The binder covers a largely hydrophobic face of a porin family protein from Gammaproteobacteria, where neighboring strands present leucine, valine, isoleucine and phenylalanine side chains among several glycines. Loops border this surface, and the 65-residue minibinder lies across it as two helices joined by a short loop.

The target sequence is: MIMKRILAGGLLALAAGLAQAGELDFYLSNKSLQANYRTDTAAIGYGGGWLSFGGFHNDNGDNQLDIGLSVEGAPSSDQPFSFGLGIRGYFAFLDTPNENVQALALGGVGRFHIPAKMPMALAGRLYYAPDITSFGKADSLLDWGVDYEIEVMPSATGYVGYRKETIGLSGLPDHDLEDRFHVGVRLVF

The starting binder is: NAALEALLFTYDATREQLGDSPAVELLNEIAEIFFDIIELDYKKKGKKKELEANRAARRAWRRRR

Predicted complex (target, then binder):
Amino acid sequence: MIMKRILAGGLLALAAGLAQAGELDFYLSNKSLQANYRTDTAAIGYGGGWLSFGGFHNDNGDNQLDIGLSVEGAPSSDQPFSFGLGIRGYFAFLDTPNENVQALALGGVGRFHIPAKMPMALAGRLYYAPDITSFGKADSLLDWGVDYEIEVMPSATGYVGYRKETIGLSGLPDHDLEDRFHVGVRLVF
Amino acid sequence: NAALEALLFTYDATREQLGDSPAVELLNEIAEIFFDIIELDYKKKGKKKELEANRAARRAWRRRR
Repeated sequence: MIMKRILAGGLLALAAGLAQAGELDFYLSNKSLQANYRTDTAAIGYGGGWLSFGGFHNDNGDNQLDIGLSVEGAPSSDQPFSFGLGIRGYFAFLDTPNENVQALALGGVGRFHIPAKMPMALAGRLYYAPDITSFGKADSLLDWGVDYEIEVMPSATGYVGYRKETIGLSGLPDHDLEDRFHVGVRLVF
Repeated sequence: NAALEALLFTYDATREQLGDSPAVELLNEIAEIFFDIIELDYKKKGKKKELEANRAARRAWRRRR
């Protein structure tokens, strides 16, 4: 079962990452799940950013791995917005159609921070791979989402939102890997 | 097309908020290479309007820094 190999790979990456401060993110919808781990880029000698690893599975039988580098800003005293920029490699193993594709996407995140006893935010994110950086049958990848986030504890943030990930396939209809509402939790350690 | 415009806006906004760090420098270099690759593709495919629009947007955000 491909799921067992993905879980084993994820557990090995998680074990290696637990030696360093980081974040675990668990994402769930009615037809998909995702786990993501990120840690400071000091792990590769470039402190001040995030190195991330993720795995995704949906009920269509699609699996996707991703690896990324990103940096994030913080809101200033004069405005409640923060922005981030990143690059992310996607490795998608689609079931129907039975295609394995890869893409290198540039993306970013924006947050509108709402101060409260439990800090909240409205977050938008977008990652895009044009034709030139899409490989295999893929001729594009667009992965975007909007989340409402609530920091329930300093170490834990819950979120609800919507995500759409579409992979353009040469000579075939576009493939929606995800197109639904979801919930999730982010844990800082 | 709209995705590229959103990316350029996000890139510009992020740069205004970022401190100076090795990770920021690395990601800026990677982003510049990514946009360079897109421009080369536009040039090879004869997409002059898209090439000029992308170059203009990149020049604009470089001047704001």

All structures here are models, so every effect on binding is a prediction, not a measurement. The starting binder serves as the best design so far until a candidate outscores it.

What happens when A23P, L27M and I37K are made together? The binder's loop residue A23 forms a backbone hydrogen bond with target G47 and lies against G48. In its second helix, L27 covers a target patch including V71, L85 and I87, and I37 touches I132.

The result is a large predicted loss, with no reliable pose from which to read new contacts. Proline lacks a backbone NH and lysine brings charge to a nonpolar contact, but no single change can be blamed.

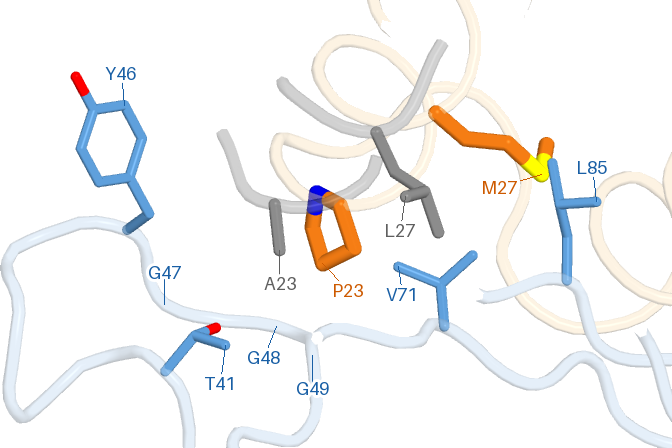
L27M and A23P are laid onto the earlier pose near target G47, G48, V71 and L85, with old side chains gray, new ones orange and target residues blue. Throughout, dashed lines are the polar contacts of just the one model drawn; a bond that most other predictions lack is treated as absent in the text.

How does a candidate with Q17W, L18I and L26Y fare? In the binder's first helix, Q17 hydrogen-bonds to the backbone of target F81 and F83, while L18 rests on V71 and E72. Binder L26, in the second helix, meets target Y46 and L69.

It scores below the best design so far, and its placement is uncertain. Tryptophan cannot reproduce the hydrogen bonding of a glutamine amide, which may matter, though the other changes could contribute.

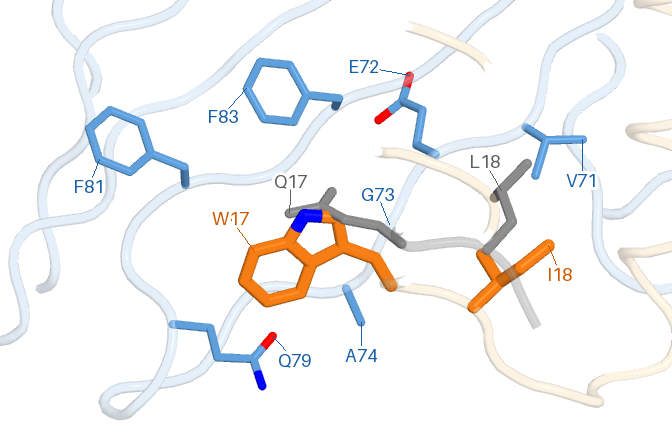
Q17W and L18I are shown with target V71, E72, F81 and F83.

What about S21L, A23Y and I30W? Binder S21, in the loop, only grazes target G47 and G48, where A23 also sits. Binder I30, in the second helix, leans on target I87.

The calculation strongly disfavors this candidate and yields no dependable pose. All three side chains grow, so crowding is a plausible but unconfirmed cause.

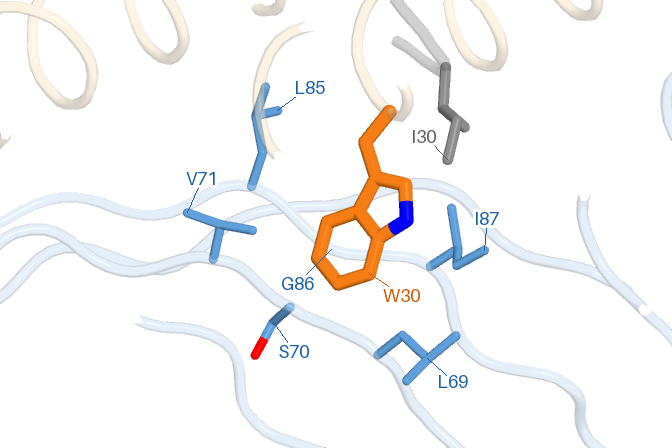
I30W is shown with target L69, V71, L85 and I87.

What does F34M do on its own? The ring of binder F34, midway along the second helix, contacts target A105, L106, P130 and T133.

The change is predicted to be damaging. With no trustworthy pose, the cause stays open, but a hydrophobic side chain alone is apparently not enough here.

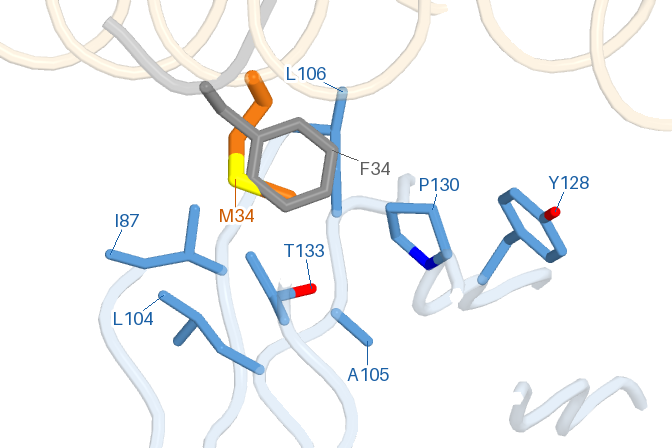
F34M is shown with target A105, L106, P130 and T133.

And S21G? This removes the side chain of the binder's loop serine, which scarcely reaches target G47 and G48.

The candidate scores far above the starting binder and becomes the best design so far. G21 makes no lasting target contact, but the whole binder shifts. Its L7 and T10 now meet target L85 and its F9 meets F83, while A3 leaves Y128 and L7 leaves L106 and G107. Glycine allows backbone angles that are difficult for other residues, so the loop may let the helices settle differently.

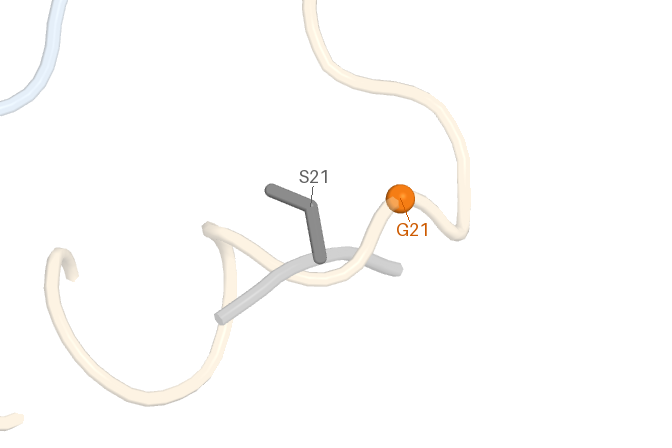
S21G is shown with the old binder laid onto the new pose.

With G21 in place, what is the effect of A23G? Binder A23 now nestles against target G48 and V71.

The change is predicted to be tolerated, with essentially the same standing, and is not kept. G23 gives up those contacts and makes a backbone hydrogen bond with target G47, perhaps an even trade.

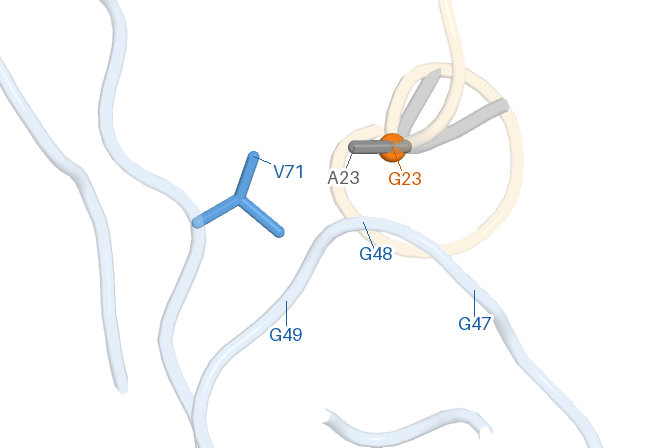
A23G is shown with target G47, G48, G49 and V71.

How does the design respond to E5S? Binder E5, early in the first helix, has no consistent contact with the target.

The calculation is indifferent, and E5 stays. Serine makes no lasting contact either, as suits a position outside the interface.

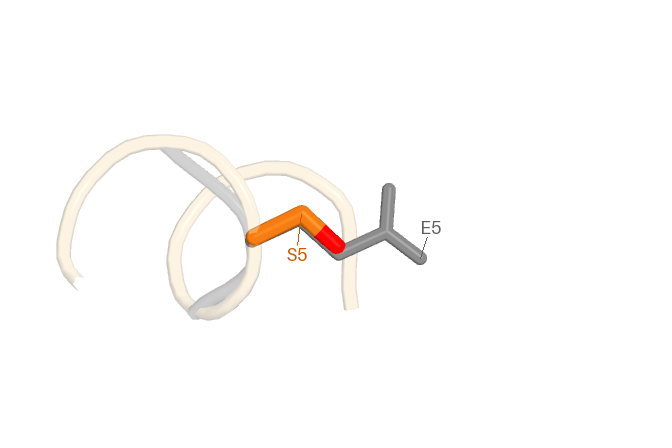
E5S is shown with no target residue close enough to draw.

What follows from Y11R? Binder Y11, in the first helix, lays its ring against target L85.

This brings a large predicted loss. R11 finds no stable partner. Binder A13 loses target F83, and T14 loses both V71 and its hydrogen bond to the F83 backbone. New contacts elsewhere, including binder T10 with target F83, do not compensate. A charged side chain probably covers the leucine poorly and unsettles the helix's seating.

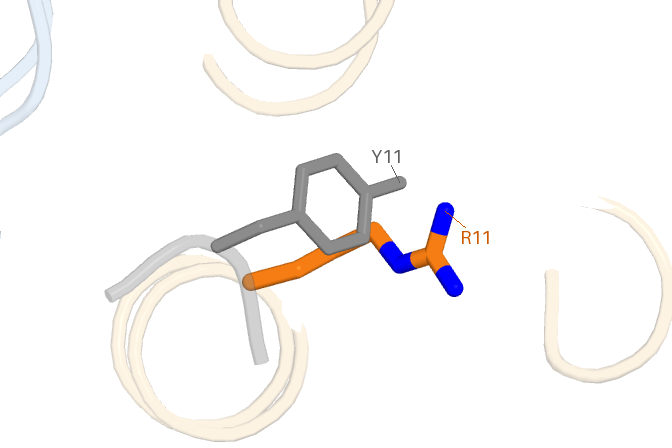
Y11R is shown with the old binder laid onto the new pose.

Where do A23D, L26F and L27E leave the design? Binder A23 touches target G48 and V71, L26 sits among T41, Y46, L69 and V71, and L27 lies on V71 and L85.

The candidate scores far below the best design so far. D23 forms a backbone hydrogen bond with target G47, and F26 keeps the leucine's partners while adding G49. E27, however, loses steady contact, and binder L7 and T14 shed contacts too. A carboxylate facing valine and leucine is the likeliest culprit, although it is not tested alone.

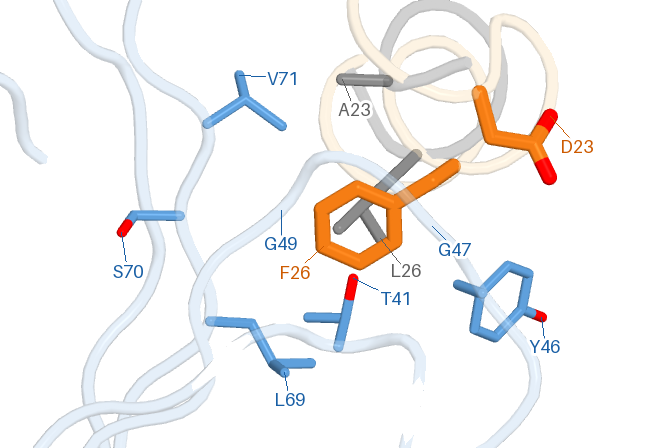
L26F and A23D are shown with target T41, Y46, G47, L69 and V71.

What comes of combining A23G, F34Q and I38L? Binder A23 rests on target G48 and V71, and F34 now spans L85, G86, I87, L106 and G107. Binder I38, a helical turn further on, has no regular partner.

The combination is predicted to be advantageous, and all three changes carry forward in the new best design so far. Q34 still touches target L85 and L106 and adds hydrogen bonds to the backbone of G86 and G107. L38 reaches target L106, G23 bonds with G47, and binder P22 gains contact with G48. Having no side chain, the target's glycines may leave their backbone accessible to an amide. Since A23G alone is neutral, the gain may come from positions 34 and 38, but their shares cannot be separated.

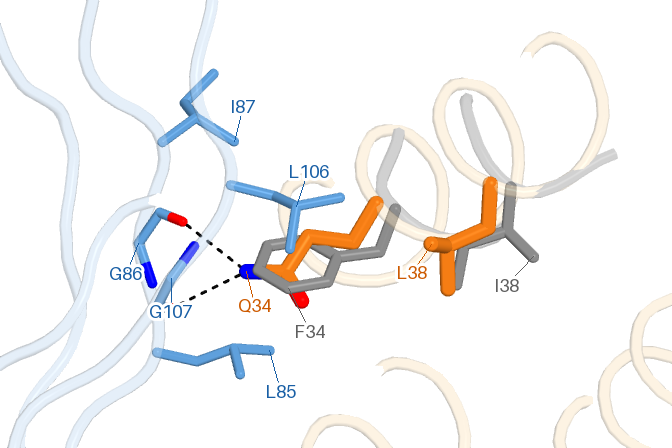
F34Q and I38L are shown with target L85, G86, L106 and G107.

What if the next change is L38N? Binder L38 sits against target L106.

The change is predicted to be severely damaging, and the model no longer places the binder with confidence. Asparagine is similar in size to leucine but polar, which suggests that this position needs a nonpolar side chain.

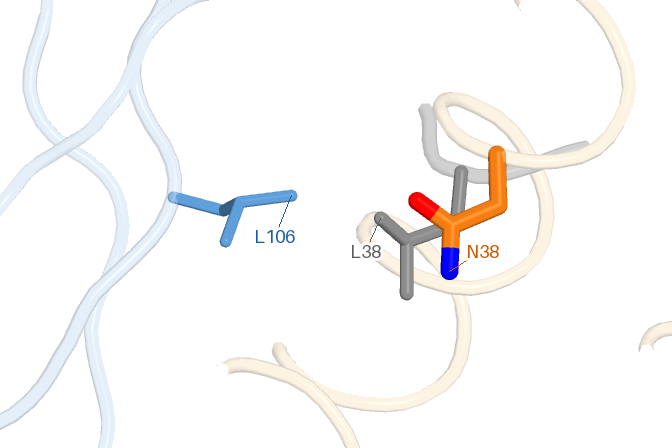
L38N is laid onto the earlier pose beside target L106.

How does I30L compare? Binder I30 now contacts target L69, S70, L85 and G86.

It scores about level with the best design so far, so I30 remains. L30 trades target G86 for V71 and I87. This broad hydrophobic patch seems to accept either branched shape.

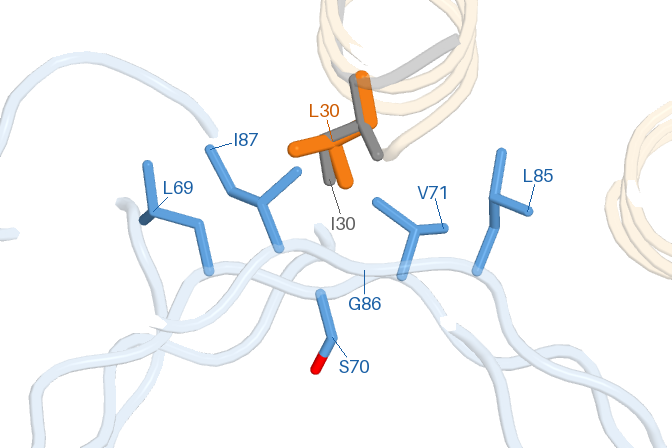
I30L is shown with target L69, V71, L85 and I87.

What does the calculation make of L7S? Binder L7, in the first helix, touches target L85.

There is no clear predicted gain or loss, and L7 is retained. S7 only brushes target L85 and L106. The leucine may be dispensable because binder T10, Y11 and L27 also cover L85.

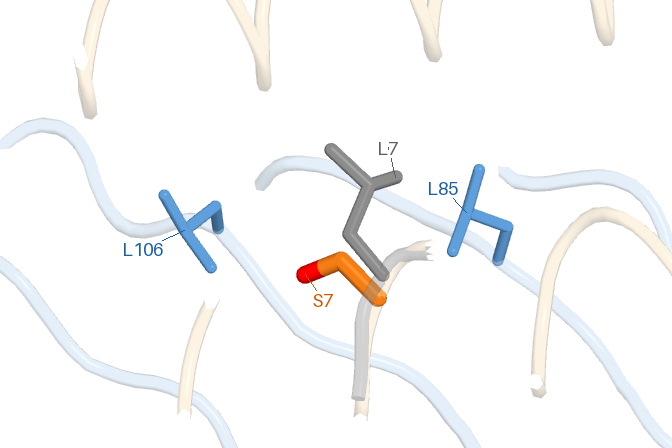
L7S is shown with target L85 and L106.

And what of L18F? Binder L18, near the end of the first helix, rests on target V71.

This candidate is disfavored by the calculation. F18 keeps target V71 and adds E72 and G73, and binder T14 gains G84. Meanwhile, binder L7 loses L85, T14 loses E72 and P22 loses G48. The larger ring may improve its own reach at its neighbors' expense.

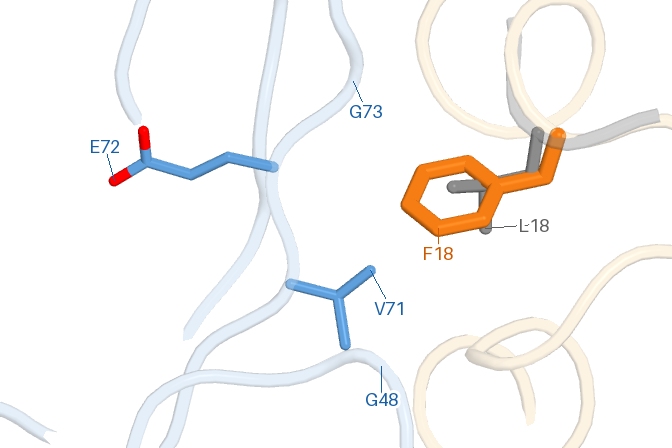
L18F is shown with target G48, V71, E72 and G73.

How do G23V, E25L and Q34F play out? Binder G23 bonds with the backbone of target G47, and E25, early in the second helix, lies against Y46. Binder Q34 touches target L85 and L106 and hydrogen-bonds to G86 and G107.

Together they give a large predicted loss. V23 contacts target T41, G48, G49, L69 and V71 but lacks the G47 bond. L25 loses steady contact, and F34 meets L106 and P130 without the amide's hydrogen bonds. Binder P22, L38 and K44 also lose partners. The added hydrophobic bulk may displace useful contacts, though the changes cannot be judged separately.

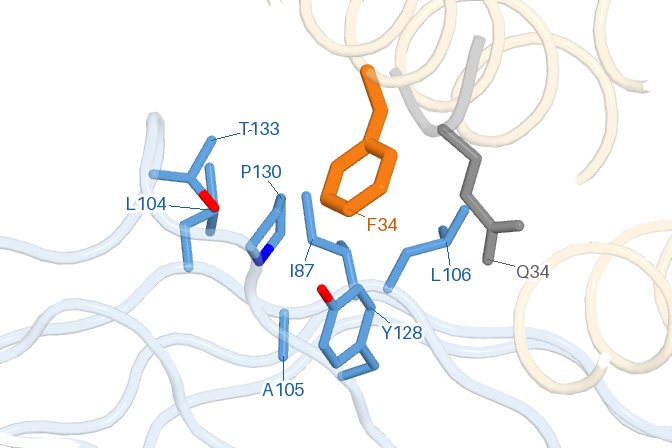
Q34F is shown with target I87, L104, L106 and P130.

The best design overall carries S21G, A23G, F34Q and I38L. It scores far above the start, and its interface is modeled with confidence.

Its sequence is: NAALEALLFTYDATREQLGDGPGVELLNEIAEIQFDILELDYKKKGKKKELEANRAARRAWRRRR

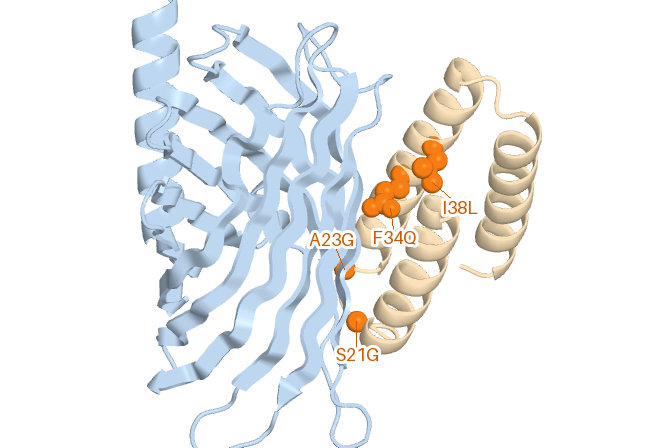
The final complex shows the target in pale blue and the binder in pale orange, with side chains that differ from the start as orange spheres.

For this target, the predictions favor nonpolar cover over V71, L85 and L106, supplied by binder Y11, L18, L26, L27, I30 and L38. The evidence is most direct for an uncharged ring at 11, leucine over phenylalanine at 18, and a nonpolar side chain at 38. Position 30 accepts isoleucine or leucine, while 5 and 7 tolerate serine.

The favored design also places polar side chains where they can reach target backbone: binder T14 at F83 and G84, Q17 at F81 and F83, and Q34 at G86 and G107. At the rim, binder K44 forms a salt bridge with target D131. None of these interactions is tested in isolation.

In the binder's loop, glycine at 21 gives the clearest predicted gain, and glycine or alanine suits 23. The calculations argue against charged or polar replacements at 11 and 38. Less certainly, since these changes come only in combinations, they also argue against charge at 27 and anything larger than alanine at 23.